# Varying a helical minibinder against a PemK-like protein

The target is a PemK-like protein.

Target sequence: MMKPSSWEIWDAKVAFEDDPHTLKRRPVLVISPKDIFILSLKITSHEPRKMYPGEYQIKKWREAGLNKPSTVRCSKRLNLIESDFIKKRGKLQVIDMIEVRNILHEIKSKKL

Starting binder sequence: MRRLRLTRRHRRLLRELLRHEQNEDLAGYVAEAARRMPSEEAGVRAIRRILRAARQADARDEY

All structures and binding outcomes here come from computation, and none has been measured.

## Variant 1

Leu26 to Met with Ala54 to Thr is predicted to bind much more weakly than the starting design, which remains the reference. Leu26, in the binder's second helix, rests on the target's Pro53 and Ser75, while Ala54, in the third, lies against target Tyr52. A branched threonine may crowd that ring, but the variant cannot be placed reliably, so its contacts are unknown.

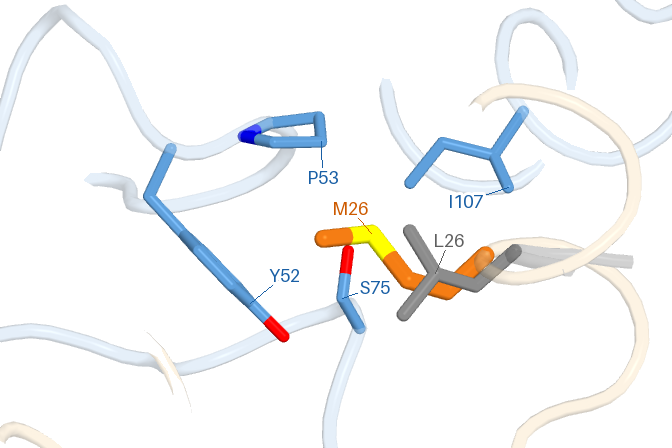
Leu26 to Met on the earlier pose, with the old side chain gray, the new one orange, and target Tyr52, Pro53, Ser75 and Ile107 blue. Only one of the repeated predictions is pictured each time, with dashes for its possible hydrogen bonds; only those that persist from model to model count as bonds in the text.

## Variant 2

The calculation strongly disfavors Gly28 to Leu, Ala57 to Asp and Asp58 to Arg together, and finds no dependable binding mode. In the reference, Gly28 only grazes target Lys110, Ala57 touches target Arg73, and Asp58 forms a salt bridge with target Lys42. Reversing the charge at 58 would turn that attraction into repulsion, one plausible cause of the loss.

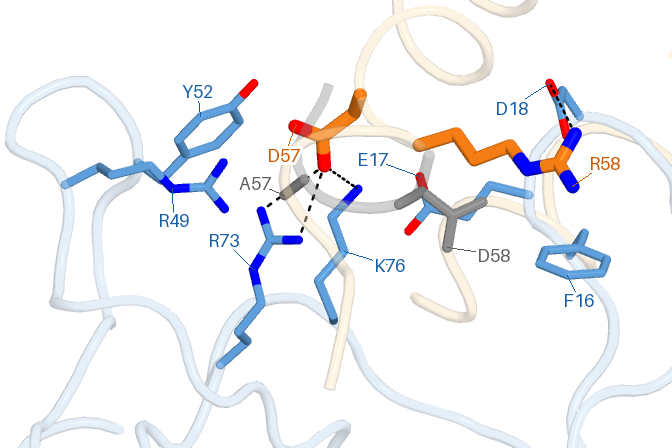
Asp58 to Arg and Ala57 to Asp, with target Glu17, Asp18, Arg73 and Lys76.

## Variant 3

Glu21 to Lys with Arg49 to Val gives far weaker predicted binding. Glu21, in the binder's first helix, hydrogen-bonds to target Tyr52 and pairs with Arg73, close to Lys76 and Arg77. Lysine would bring positive charge into an already basic patch, while valine would shorten the binder side chain lying on target Met51. The resulting geometry is too uncertain to check either idea.

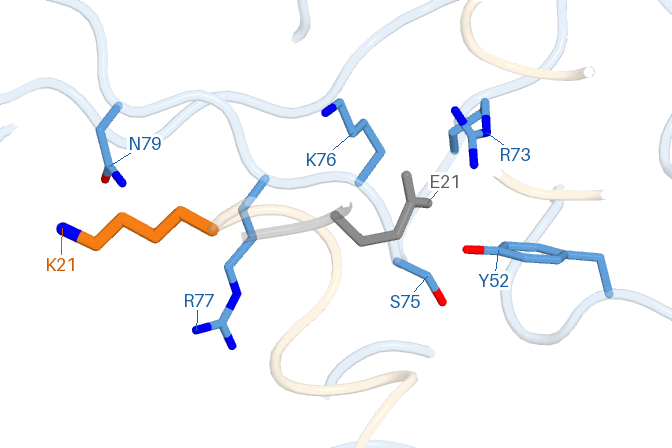
Glu21 to Lys on the earlier pose, among target Tyr52, Arg73, Lys76 and Arg77.

## Variant 4

Combining Arg19 to Tyr with Glu21 to Asp is heavily disfavored by the calculation, with no trustworthy complex. Binder Arg19 only brushes target Glu17. Aspartate keeps the charge at 21 but is a methylene shorter, so it may fail to reach target Tyr52 and Arg73 while the backbone stays paired with Arg77.

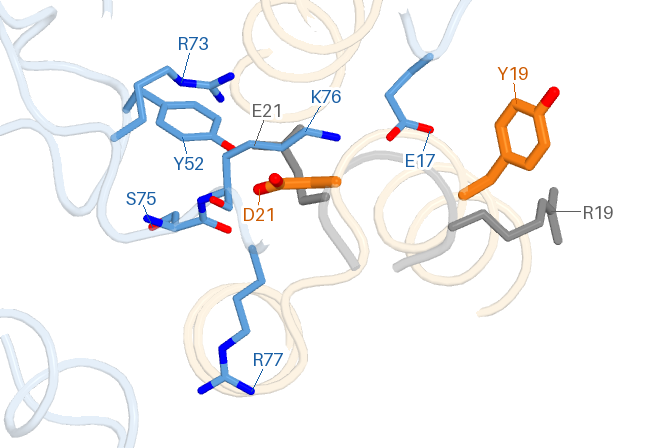
Glu21 to Asp and Arg19 to Tyr on the earlier pose, with target Glu17, Tyr52 and Arg73.

## Variant 5

With Glu21 to Lys, Ala53 to Lys and Ala59 to Val, the binder is predicted to bind much more weakly, and its placement is unresolved. Ala53 originally touches target Met51 and makes a backbone hydrogen bond to target Arg49; Ala59 hardly reaches target Asp18. The charge reversal shared with variant 3 is the natural suspect, although a lysine near target Arg49 could add repulsion of its own.

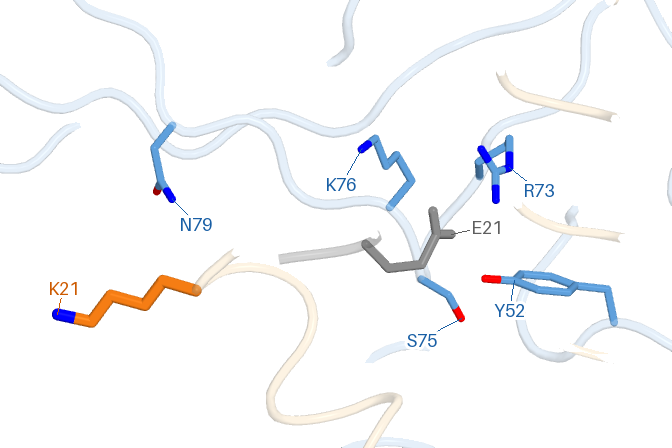
Glu21 to Lys on the earlier pose, beside target Tyr52, Arg73, Ser75 and Lys76.

## Variant 6

Gln22 to Glu, Leu26 to Phe and Tyr29 to Arg are, as a set, strongly disfavored by the calculation. Gln22, in the binder's first loop, leans on target Arg77. Tyr29 lies against target Pro53, Ile107 and the tail from Lys110 to Leu112, where arginine would put a positive charge beside lysines. Without a credible complex, Phe26 cannot be judged separately.

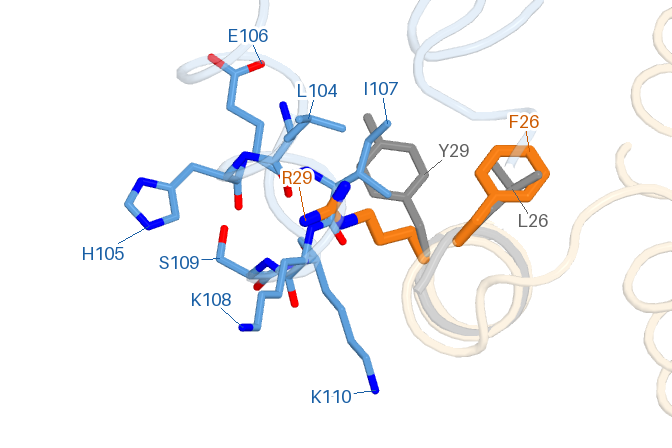
Tyr29 to Arg and Leu26 to Phe on the earlier pose, with target Glu106, Ile107, Lys108 and Lys110.

## Variant 7

Predicted binding is far weaker for Asn23 to Ala with Leu26 to Ala. The binder's Asn23 hydrogen-bonds to the backbone of target Ser75 and touches Arg77, and Leu26 covers Ser75 and Pro53. Trimming both to methyl groups presumably removes polar and nonpolar support from the same spot, and no well-defined complex emerges.

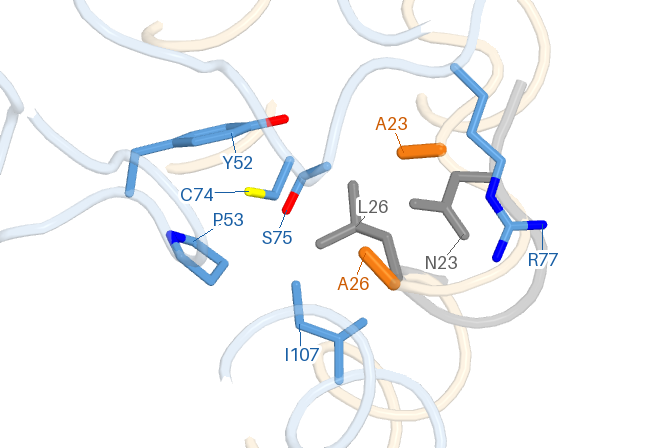
Asn23 to Ala and Leu26 to Ala on the earlier pose, with target Pro53, Ser75 and Arg77.

## Variant 8

The calculation disfavors Gln22 to Asp, Tyr29 to Trp and Ile50 to Leu by a wide margin, leaving the docking uncertain. An acid near target Arg77 looks reasonable, and the other mutations are conservative. Shape may be the difficulty: tryptophan needs more room by target Pro53 and Ile107, and leucine branches differently from the isoleucine that meets target Tyr52.

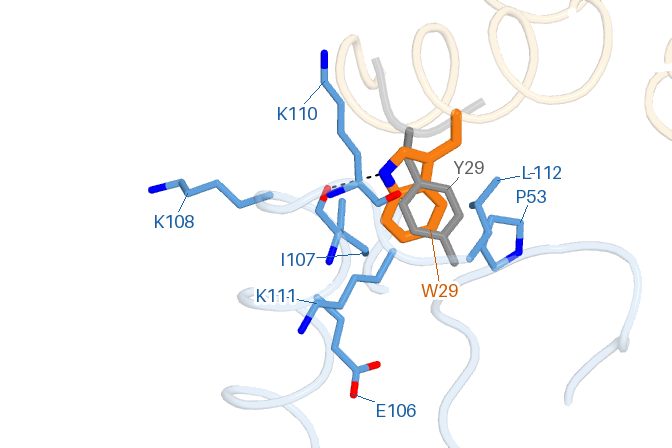
Tyr29 to Trp, with target Pro53, Ile107, Lys110 and Leu112.

## Variant 9

Ala54 to Lys with Ala59 to Ser is expected to bind much more weakly, and yields no reliable arrangement. Position 59 is peripheral, just skimming target Asp18, whereas Ala54 sits on target Tyr52. As with the earlier threonine, I suspect a shortage of room at 54, perhaps compounded here by the charge of nearby target Arg73.

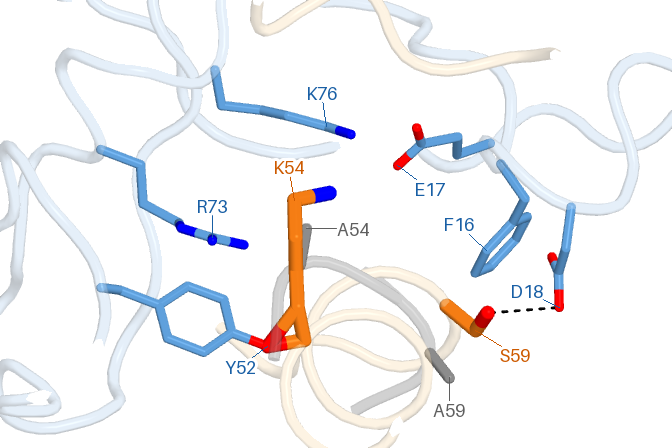
Ala54 to Lys and Ala59 to Ser, with target Asp18, Tyr52 and Arg73.

## Variant 10

Together, Asp25 to Glu, Tyr29 to Phe and Tyr63 to Glu are sharply disfavored by the calculation. In the reference, Asp25 pairs with target Arg77, and the terminal Tyr63 nestles among target Pro27, Thr44, Ser45, Leu66 and Lys68, hydrogen-bonding to Ser70 and the Lys68 backbone. The mutations lengthen the acid, strip the hydroxyl at 29 and remove the ring at 63. The complex is too poorly defined to show which matters.

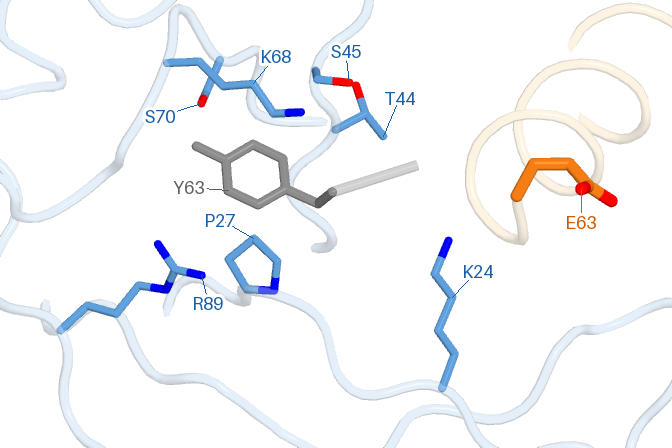
Tyr63 to Glu on the earlier pose, with target Pro27, Thr44, Lys68 and Ser70.

## Variant 11

Arg49 to Lys with Ile50 to Leu is predicted to bind far more weakly. These neighbors in the binder's third helix lie on target Met51 and Tyr52, respectively. Both mutations are mild, and with no dependable placement the contacts do not explain so large a loss. Leu50 also appears in variant 8, which hints that branching matters here.

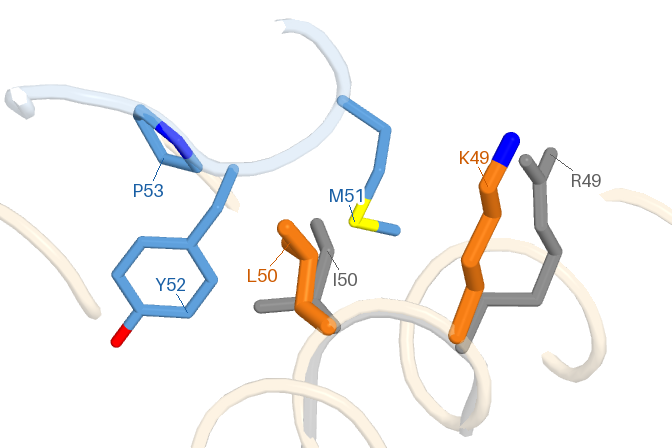
Ile50 to Leu and Arg49 to Lys on the earlier pose, against target Met51, Tyr52 and Pro53.

## Variant 12

For Glu21 to Val with Asp58 to Asn, the model predicts much weaker binding and cannot settle on a complex. The binder gives up its salt bridges to target Arg73 and Lys42. Asparagine should relieve the repulsion between Asp58 and target Asp18, but any such benefit seems to be outweighed. The starting design is still the reference.

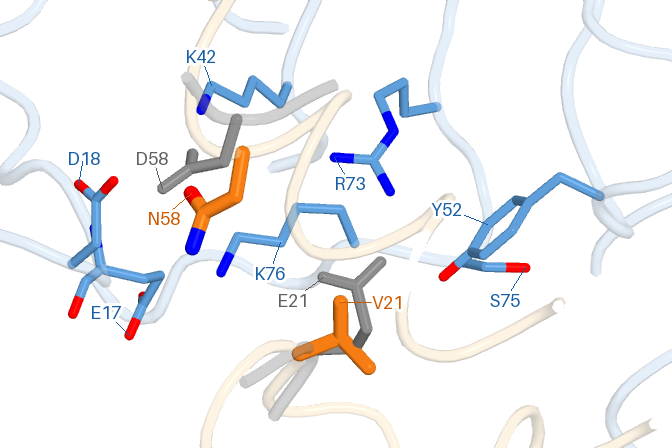
Asp58 to Asn and Glu21 to Val on the earlier pose, with target Asp18, Lys42, Tyr52 and Arg73.

## Variant 13

Ala33 to Arg with Tyr63 to Met is strongly favored by the calculation and becomes the reference. Ala33, in the second helix, had no lasting contact; arginine lightly touches target Met51, Pro53 and Leu112. Met63 leaves the tyrosine's site for target Arg25. Elsewhere, binder Glu32 and Arg36 now meet target Lys110 and Leu112, and Glu21 presses against target Tyr52 as Ala54 loses touch with it. Better engagement of the second helix may explain the gain, though neither mutation is tested alone.

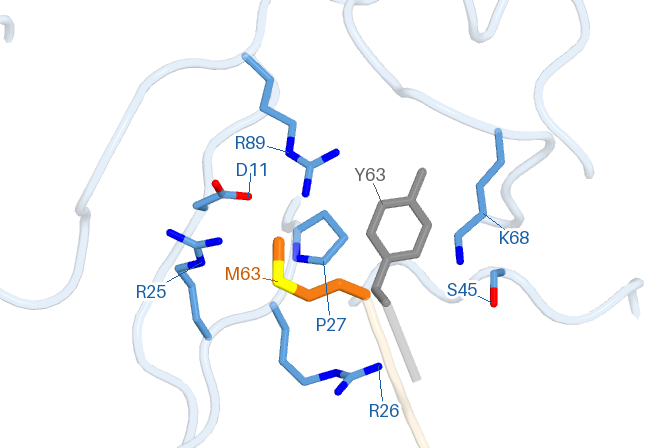
Tyr63 to Met, with target Arg25, Arg26, Pro27 and Lys68.

## Variant 14

Against this new reference, Asp25 to Leu with Asp61 to Tyr is predicted to bind much more weakly and is not kept. Asp25 pairs with target Arg77, while Asp61, in the binder's tail, pairs with target Lys42 and touches Arg26. Neither replacement can form a salt bridge, which probably contributes, although the variant's position on the target is unclear.

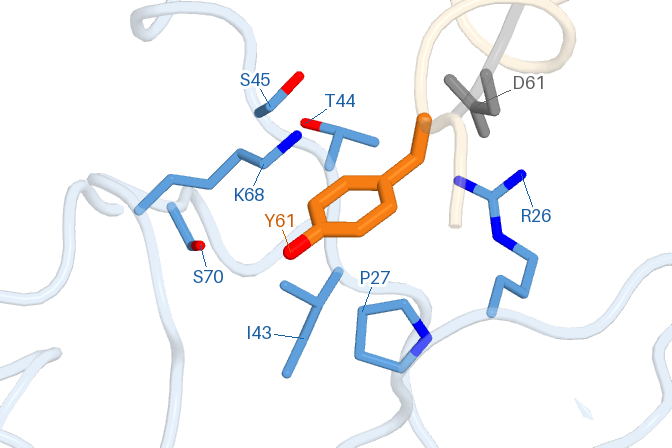
Asp61 to Tyr, with target Arg26, Pro27, Ile43 and Thr44.

## Variant 15

His20 to Gln with Arg49 to Lys is predicted to bind more tightly, and both mutations are carried forward. Gln20 keeps the backbone hydrogen bond to target Lys76 but no longer touches Glu17. Lys49 settles onto target Met51, which the arginine now only skims in the reference. Binder Glu21 gains a salt bridge to Lys76, while Asp61 loses target Arg26 and Lys42, so the contacts give no single explanation. Lys49 is evidently tolerated here, casting more suspicion on Leu50 in variant 11, though the background differs.

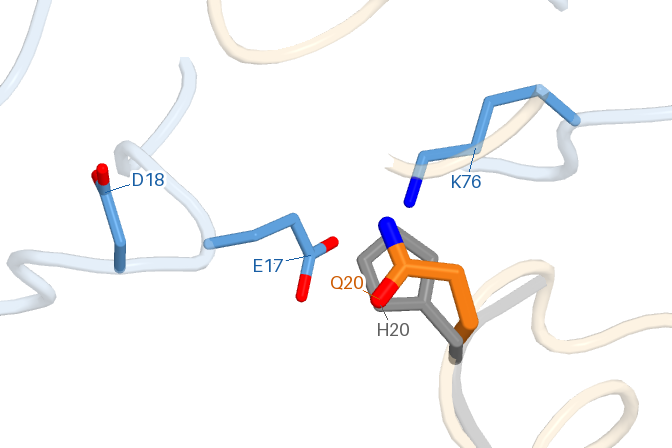
His20 to Gln, with target Glu17, Asp18 and Lys76.

## Variant 16

The calculation favors Leu26 to Phe, Arg60 to Glu and Met63 to Tyr, and this variant takes over as the reference. Phe26 retains target Pro53 and Ser75 and extends to Tyr52 and Ile107, as suits a broader nonpolar side chain. Arg60, in the third helix, scarcely reached target His46; glutamate hydrogen-bonds to it and pairs with target Arg49. Tyr63 returns to its original site, now hydrogen-bonding to the target's Asn67 backbone.

Binder Glu21 trades its salt bridge with target Lys76 for a hydrogen bond to Ser75, and Ala53 lets go of target Arg49 and Met51. All three mutations add contacts, so the credit cannot be divided. Phe26 being acceptable here suggests that its companions were the trouble in variant 6.

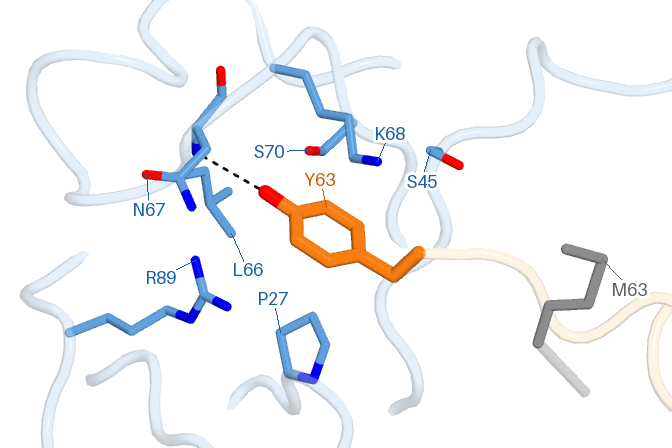
Met63 to Tyr, with the old binder laid onto the new pose, among target Pro27, Ser45, Leu66, Asn67 and Lys68.

## Variant 17

Gln22 to Asn with Ala54 to Ile leaves predicted binding far weaker than for variant 16. Asn22 gains a hydrogen bond to the backbone of target Arg77. Ile54 still touches target Tyr52 but loses the alanine's backbone hydrogen bond to Arg73, and binder Phe26 and Ile50 both come away from Tyr52. Despite new polar contacts elsewhere, the larger side chain may wedge the surfaces apart, consistent with the threonine and lysine variants.

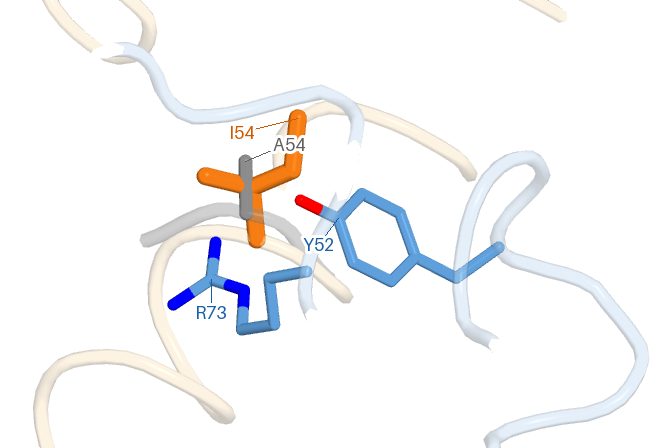
Ala54 to Ile, beside target Tyr52 and Arg73.

## Variant 18

Arg19 to Gln, Phe26 to Trp and Asp58 to Glu are jointly much disfavored by the calculation. Gln19 loses a slight contact with target Glu17, and Trp26 reaches the same residues as phenylalanine. In the reference, Asp58 pairs with target Lys42, Arg73 and Lys76; glutamate drops the Lys76 salt bridge. Binder Tyr29 and Ile50 also lose target Pro53, so the bulkier ring at 26 may be displacing its neighbors.

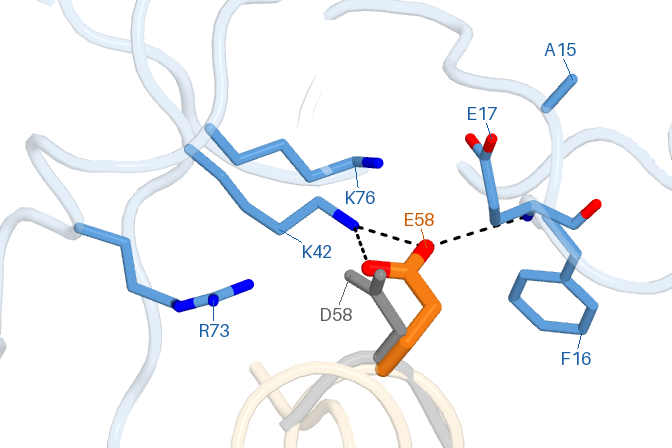
Asp58 to Glu, with target Glu17, Lys42, Arg73 and Lys76.

## Variant 19

Tyr29 to Trp with Asp58 to Trp is predicted to bind much more weakly than the reference. Trp29 keeps most of the tyrosine's partners, losing target Leu112 but adding Gly54 and a hydrogen bond to the Lys111 backbone. Trp58 forfeits the aspartate's salt bridges and makes only glancing contacts, while binder Glu60 loses its hydrogen bond to target His46. The missing charge at 58 is the likelier cause, though Trp29 is not cleared.

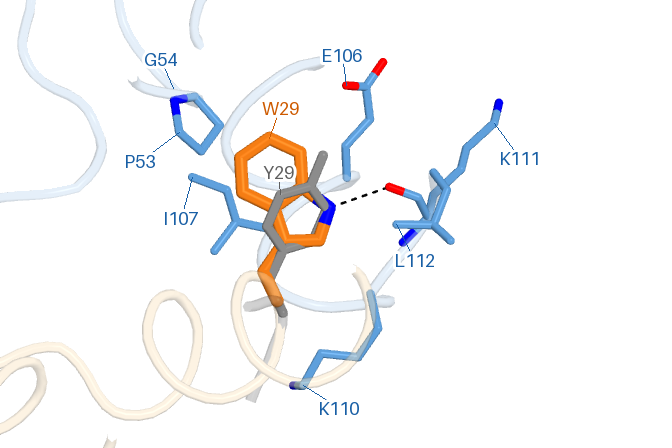
Tyr29 to Trp, with target Pro53, Gly54, Ile107, Lys111 and Leu112.

## What this target wants from a binder

The best design is variant 16, strongly favored over the start and with a confidently modelled interface. It carries His20 to Gln, Leu26 to Phe, Ala33 to Arg, Arg49 to Lys and Arg60 to Glu, with Tyr63 restored.

Final binder sequence: MRRLRLTRRHRRLLRELLRQEQNEDFAGYVAERARRMPSEEAGVRAIRKILRAARQADAEDEY

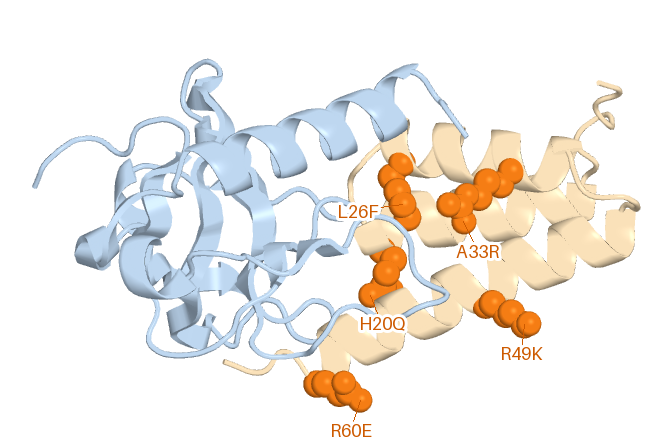
The final complex, with the target pale blue, the binder pale orange and side chains that differ from the start as orange spheres.

Because mutations always came in groups, preferences at single positions are inferences. The predictions favor acidic binder residues facing the target's basic surface: Glu21 at Arg73, Glu24 and Asp25 at Arg77, Asp58 among Lys42, Arg73 and Lys76, Glu60 at Arg49, and Asp61 at Arg26 and Lys42. Length seems to matter as well as charge, since even exchanges between aspartate and glutamate at 21, 25 and 58 appear only in disfavored variants. Binder Asn23 adds a hydrogen bond to the target's Ser75 backbone.

Around target Met51, Tyr52, Pro53 and Ile107, the predictions favor closely fitted packing: phenylalanine at 26, tyrosine at 29, lysine at 49, isoleucine at 50 and a small alanine at 54. Long side chains at 32, 33 and 36 reach the target's tail at Leu112. Tyrosine at 63 fits the site by target Pro27 and Leu66, though a favored variant does without it.

The calculations argue against removing or reversing the charges at 21, 25, 58 and 61, enlarging Ala54, changing the branching at 50, or putting tryptophan in place of the rings at 26 and 29.